Researcher: A tyrosine stands out on the target helix that this minibinder lies against, with a methionine and a histidine close by. The target is a bacterial AraC-like DNA-binding protein, and the binder has 80 residues.

The target sequence is: MEWLKQLNTAVNYIEEHLTDTIDMEKMAQIAHCSVFHFQRMFSYLAEVPLSEYIRRRKMTRAAFDLQNGNEKVIDIALKYGYESPTAFNRAFQSVHGIAPSIAKQSGIILKAFPPICFQ

The starting binder is: SLAAIERTGRKVSRLFRQLREANRGLQAAVEAYRAGEISREEFERRARRFRRRMRKLRRKLSKAIEKFFRLEDEELRARQ

Predicted starting complex, target first:
């Protein structure tokens, strides 16, 4: 029970920092384990690596921002820590199967990858 | 050993999947009751069953996570 609460709090920390730098040592401190142990445990619980989970979460929130706001693609790319629109476009297409410019169009429905919860 | 670590990790994966499935079962019962598809008595029976299973799974999962970390620490110390 205590472990699940600590792990869930660490995942909430990740969610709160998708638009800035995720401090891996802070995340691990919240979970009361090493970064190495957290990443390995996370892979078993989530059945995907932590880095892929973060990427999917970023692209899910980016899709919402594209469809429900007026932000330019370049600004959304920067918001989620991508060095260029090209790198962002690649990640977005990998997760959603279509380009960000297409996702902005009316009537486009994208799959959401929700935050994991351990409670 | 590395094999024991992997086996325990797979147990963690399995237990968490079962916990999520039990939670989905509870949510489905809530939805059925709200839609008038089952009685309050039937909803309460299902909810008690799902909540009991979830409590058991959480205890097992917590123990499996603790064992996983203990095995990891033992393996690291054995490699020094």
């Amino acid at each position: 029970m205590e472990w699940l609460k600590q792990l869930n709090t660490a995942v909430n920390y990740i969610e709160e920092h998708l638009t800035d730098t995720i401090d891996m040592e802070k995340m691990a401190q919240i979970a009361h384990c090493s970064v190495f142990h957290f990443q390995r445990m996370f892979s078993y619980l989530a059945e995907v690596p932590l880095s892929e989970y973060i990427r999917r979460r970023k692209m899910t929130r980016a899709a919402f921002d594209l469809q429900n706001g007026n932000e330019k693609v370049i600004d959304i790319a920067l918001k989620y820590g991508y060095e260029s629109p090209t790198a962002f476009n690649r990640a977005f297409q990998s997760v959603h199967g279509i380009a960000p410019s297409i996702a902005k169009q009316s009537g486009i429905i994208l799959k959401a990858f929700p935050p994991i919860c351990f409670q | 050993s590395l094999a024991a670590i992997e086996r325990t990790g797979r147990k963690v994966s399995r237990l968490f999947r079962q916990l999520r499935e039990a939670n989905r079962g509870l949510q489905a019962a809530v939805e059925a009751y709200r839609a008038g598809e089952i009685s309050r008595e039937e909803f309460e029976r299902r909810a008690r069953r799902f909540r009991r299973r979830m409590r058991k799974l959480r205890r097992k999962l917590s123990k499996a996570i603790e064992k996983f970390f203990r095995l990891e620490d033992e393996e690291l110390r054995a490699r020094q």

How do they meet?

Modeller: That tyrosine is the target's Y44. The binder's first helix lies against target M41, Y44, L45, E47 and F118, while its second runs from target M1, W3 and L4 across to H37 and R40. However believable they sound, all the structures and binding effects here are computed, and none is measured.

Researcher: Take each variant against the incumbent, the best design so far. What about E to L at position 72? The glutamate rests against target H37 and forms a salt bridge with R40.

Modeller: Computed binding goes down. Leucine touches target F36, H37 and R40 but cannot pair with the arginine's charge, which probably costs more than the added packing repays.

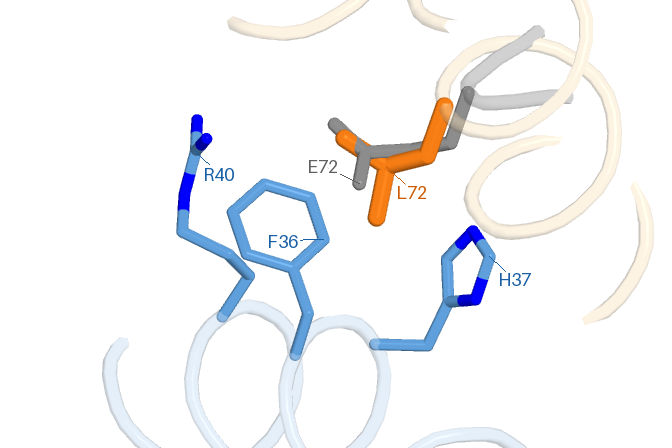
E to L at position 72, with the old side chain gray, the new one orange, and target F36, H37 and R40 blue. Throughout, dashed lines are the polar contacts of just the one model drawn; the text counts only contacts that most of the models share.

Researcher: And F to M at position 16, where the ring sits against target L45, I116 and F118?

Modeller: The prediction is about level, so the incumbent stays. Methionine keeps L45 and F118 but loses I116, while binder R20 gains a salt bridge to target E47 and a hydrogen bond to the L45 backbone. These changes may cancel.

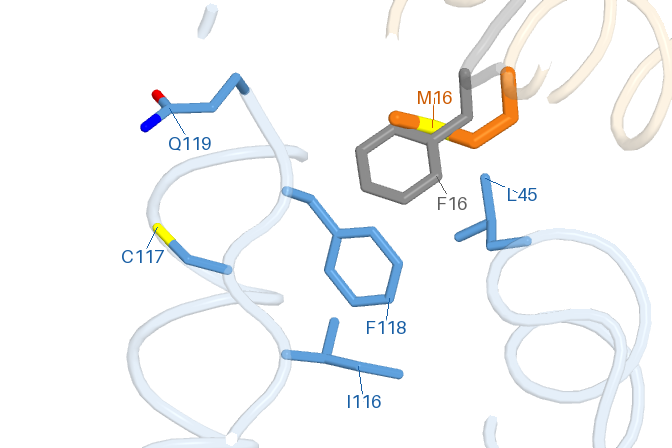
F to M at position 16, beside target L45, I116 and F118.

Researcher: Binder R10 only grazes target Y44. What does R to I at position 10 do?

Modeller: Computed binding is essentially unchanged, and the swap is not kept. Isoleucine is just as peripheral, suggesting that this position contributes little.

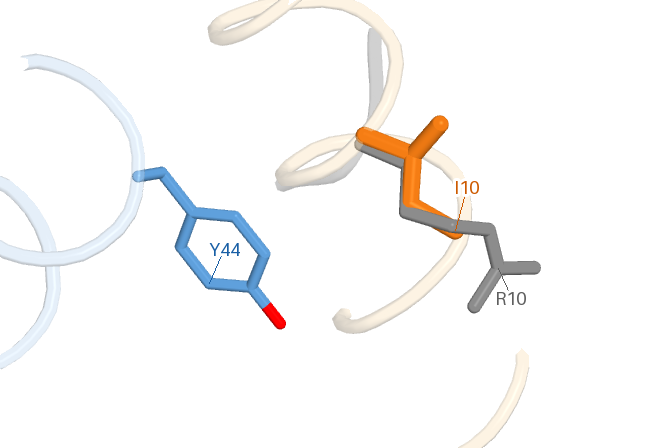
R to I at position 10, near target Y44.

Researcher: How about F to L at position 69? That ring, on the second helix, contacts target W3, C33, H37 and M41.

Modeller: The variant underperforms in silico. Leucine holds the other partners but misses C33, and binder V12 loses target M41. The smaller side chain seems to fill this spot less completely.

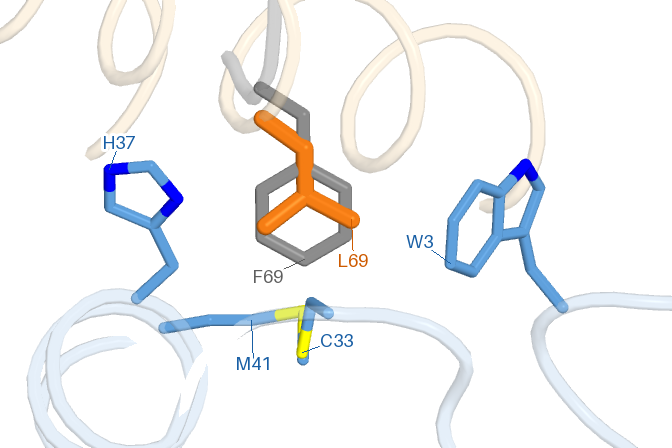
F to L at position 69, among target W3, C33, H37 and M41.

Researcher: What happens with G to W at position 9? The glycine hardly reaches target Y44.

Modeller: The modelled interface deteriorates sharply. Tryptophan meets target H37, R40, M41 and Y44, but the binder shifts, losing its V12 packing and the hydrogen bond from its S13 to the Y44 backbone. The bulk probably pushes the first helix out of place.

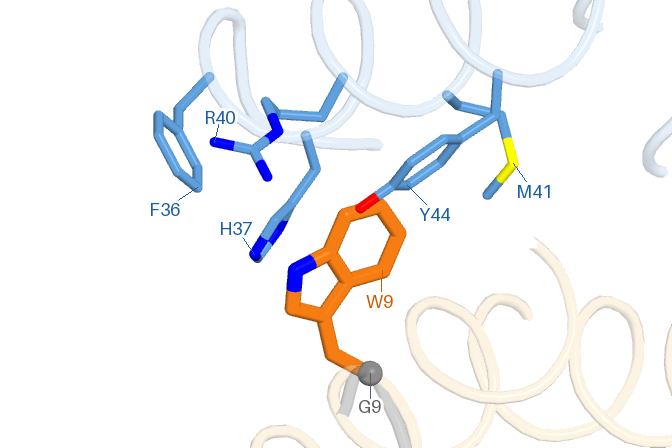
G to W at position 9, with the old binder overlaid on the new pose by target H37, R40, M41 and Y44.

Researcher: Binder F68 leans on target R40, M41 and Y44. What of F to D at position 68?

Modeller: That is a large predicted loss, and no reliable bound arrangement emerges. Despite the nearby arginine, aspartate would probably pay heavily for shedding water against methionine and tyrosine.

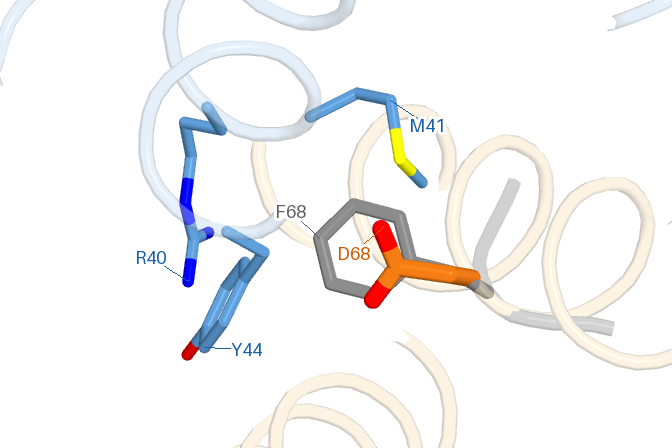
F to D at position 68, overlaid on the earlier pose with target R40, M41 and Y44.

Researcher: And F to R at position 68, replacing the same ring?

Modeller: Computed binding falls steeply, and the binder's placement is uncertain. Arginine may repel target R40, but since both charges fare badly, the simpler inference is that this spot favors a nonpolar group.

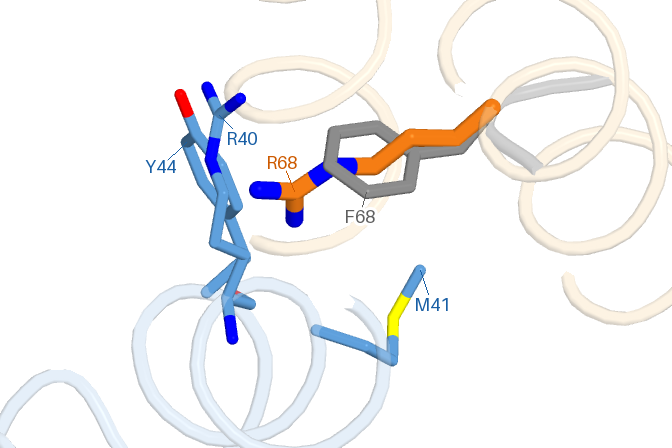
F to R at position 68, overlaid on the earlier pose with target R40, M41 and Y44.

Researcher: Back at the glycine that skims target Y44, what about G to F at position 9?

Modeller: It probably underperforms in silico. The ring reaches target H37, R40, M41 and Y44, but the pose moves again. Binder S13 gives up its hydrogen bond to the Y44 backbone, though new hydrogen bonds form. As with tryptophan, there seems to be too little room.

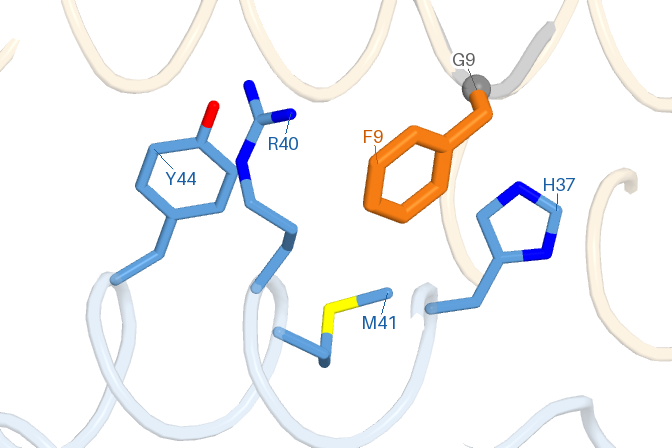
G to F at position 9, with the old binder overlaid on the new pose by target H37, R40, M41 and Y44.

Researcher: Binder R58 lies along target M1 and L4. How does R to N at position 58 fare?

Modeller: The predicted loss is large. Asparagine loses M1 and only brushes L4. Arginine's long chain can serve as a packing surface, and the short amide apparently lacks that reach.

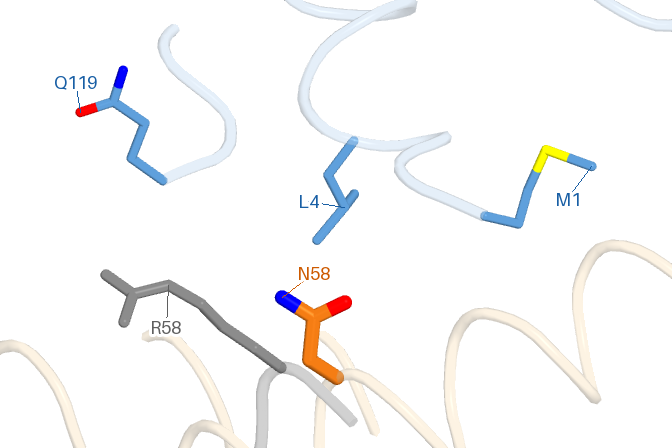
R to N at position 58, near target M1, L4 and Q119.

Researcher: What about F to I at position 69, where the ring meets target W3, C33, H37 and M41?

Modeller: The modelled interface deteriorates. Isoleucine retains W3 and M41 but loses C33 and H37, so being hydrophobic seems insufficient without the ring's span.

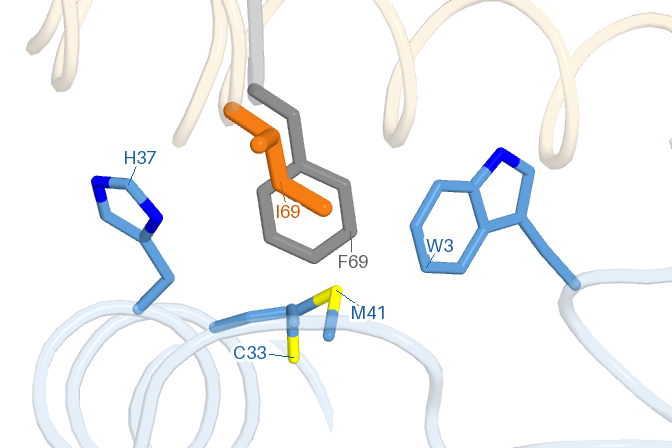
F to I at position 69, among target W3, C33, H37 and M41.

Researcher: And F to L at position 68, replacing the ring against target R40, M41 and Y44?

Modeller: Computed binding goes up, and this variant becomes the incumbent. Leucine itself touches only Y44. Elsewhere, binder L61 trades target L4 for W3 and L45, binder S62 settles against W3, and binder F16 loses target I116. A smaller, still nonpolar side chain may let the second helix seat better.

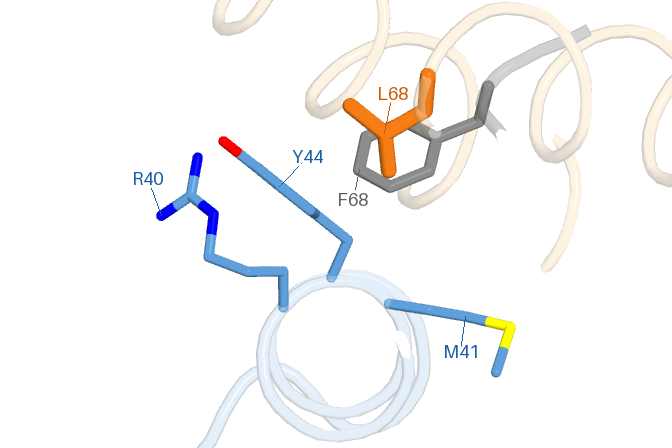
F to L at position 68, beside target R40, M41 and Y44.

Researcher: With L68 carried forward, binder F69 touches target C33, H37 and M41. What does F to Y at position 69 do?

Modeller: It underperforms badly in silico, with no dependable pose. Tyrosine adds only a hydroxyl, which may find neither room nor a hydrogen-bond partner there.

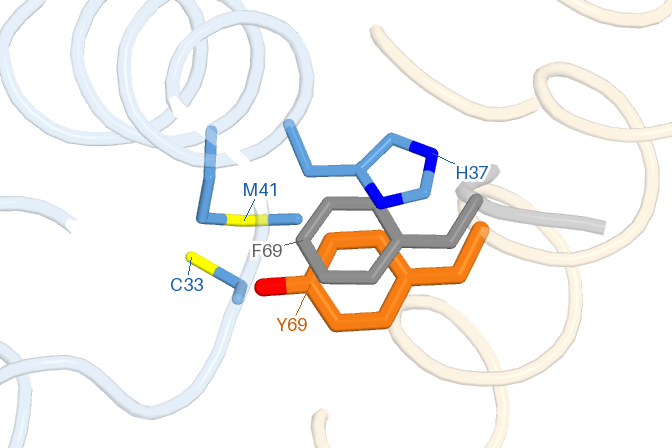
F to Y at position 69, beside target C33, H37 and M41.

Researcher: Binder D73 forms a hydrogen bond with target H37. What about D to N at position 73?

Modeller: Computed binding drops a long way. Asparagine still bonds to H37, so the contacts do not explain it. The missing negative charge may matter.

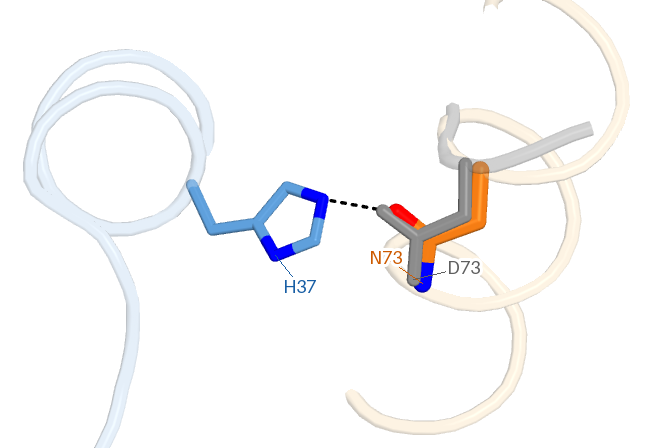
D to N at position 73, next to target H37.

Researcher: And S to D at position 62? The serine touches target W3 and forms a hydrogen bond with it.

Modeller: The modelled interface holds about steady, and serine stays. Aspartate rests on W3 and bonds to its backbone. Binder F16 and L61 pick up target L4 while binder R58 loses it, in what looks like an even exchange.

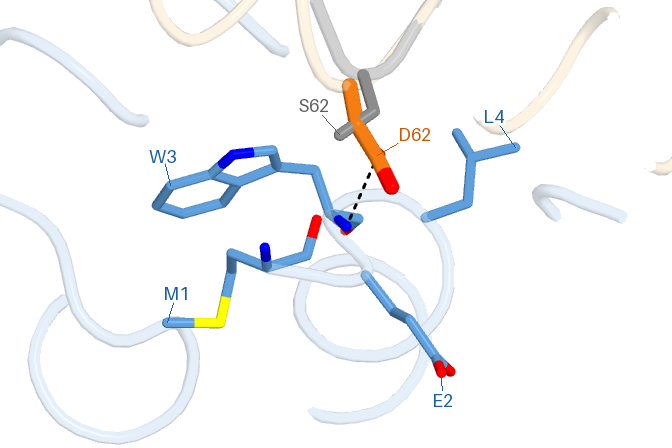
S to D at position 62, near target M1, E2, W3 and L4.

Researcher: Returning to the aspartate bonded to target H37, how does D to S at position 73 fare?

Modeller: It brings a heavy predicted loss, leaving no trustworthy pose to inspect. Serine is uncharged and may also be too short to reach the histidine.

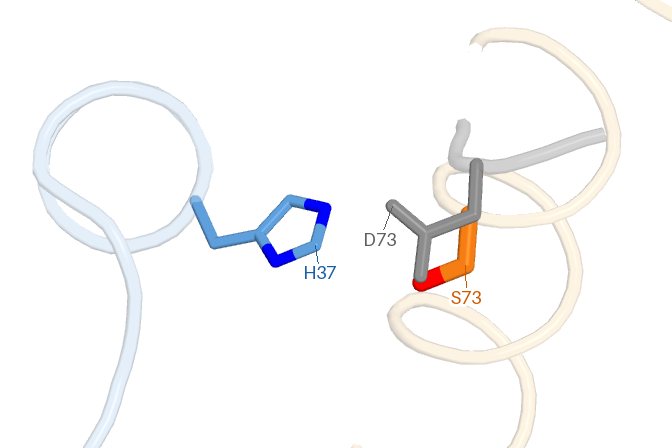
D to S at position 73, next to target H37.

Researcher: What about D to E at position 73, which lengthens that partner of target H37 and keeps its charge?

Modeller: The modelled interface deteriorates severely, and the binder cannot be placed with confidence. Taken with asparagine and serine, this suggests that the position needs both the charge and aspartate's particular length.

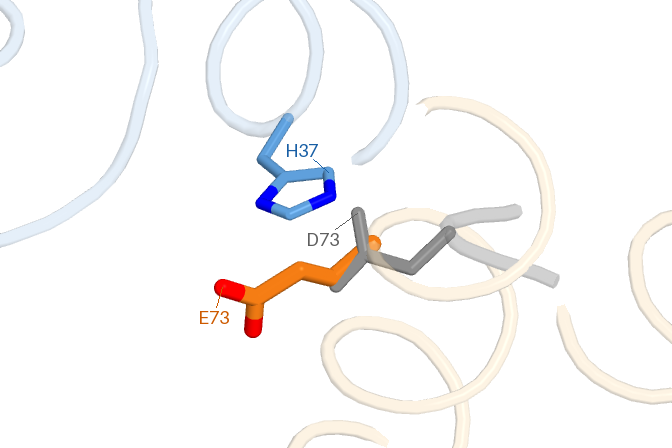
D to E at position 73, next to target H37.

Researcher: And F to Q at position 69, in place of the ring on target C33, H37 and M41?

Modeller: Computed binding goes far down, with no convincing bound arrangement. A polar amide is probably a poor substitute for a broad nonpolar face.

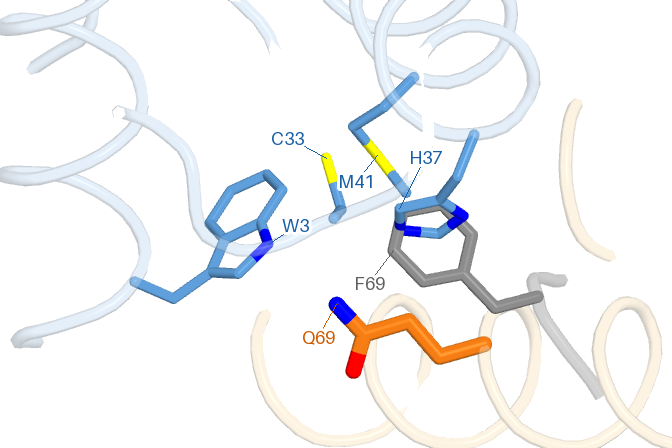
F to Q at position 69, among target W3, C33, H37 and M41.

Researcher: What does F to M at position 16 do with L68 present? The ring now touches target L45 and F118.

Modeller: This variant outperforms the incumbent in silico and replaces it. Methionine keeps those partners, binder R20 bonds to the backbone of target L45, and binder I65 also reaches L45. The same swap is neutral in the starting design, where it costs the contact with target I116. Here that contact is already gone, so the flexible side chain may have less to lose.

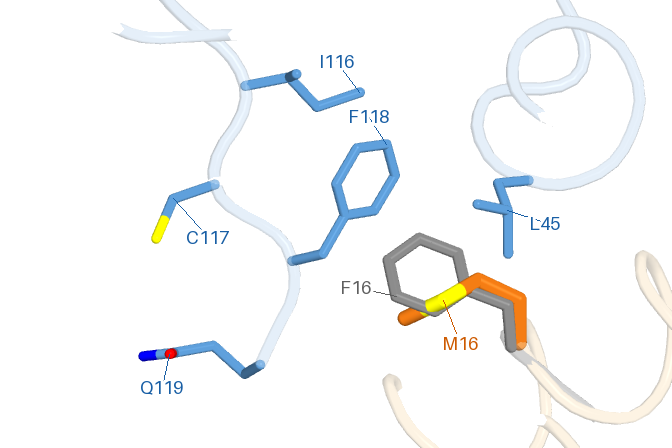
F to M at position 16, beside target L45, I116 and F118.

Researcher: Which design ranks highest overall?

Modeller: The one combining F to L at position 68 with F to M at position 16. It shows a large predicted gain over the start, and its interface is modelled with confidence.

Its sequence is: SLAAIERTGRKVSRLMRQLREANRGLQAAVEAYRAGEISREEFERRARRFRRRMRKLRRKLSKAIEKLFRLEDEELRARQ

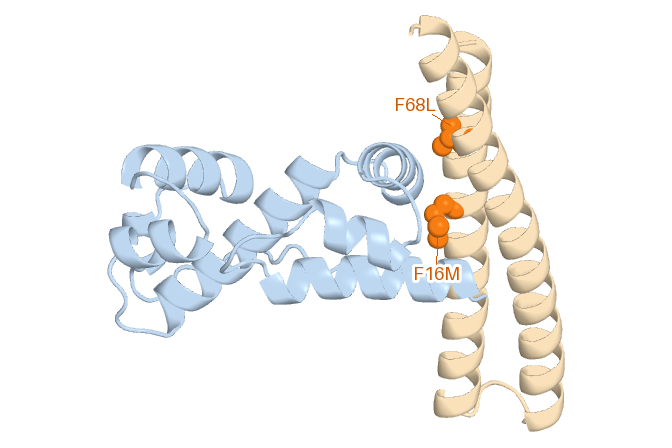
The whole complex, with the target pale blue, the binder pale orange, and binder M16 and L68 as orange spheres.

Researcher: So what does this target want from a binder?

Modeller: The predictions favor a nonpolar core with carefully sized side chains. That means phenylalanine at binder position 69 against target C33, H37 and M41, leucine at 68 against target Y44 and, given that leucine, methionine at 16 against target L45 and F118. Binder V12, L61 and I65 complete the core, though no swap tests them.

Around it, they favor glutamate at 72 to pair with target R40, aspartate at 73 to bond with target H37, and a long arginine at 58 across target M1 and L4. Binder position 10 tolerates isoleucine and 62 tolerates aspartate, with no predicted benefit. They argue against large rings in place of glycine at 9, either charge at 68, smaller or more polar residues at 69, a short side chain at 58, losing the charge at 72, and even conservative swaps at 73.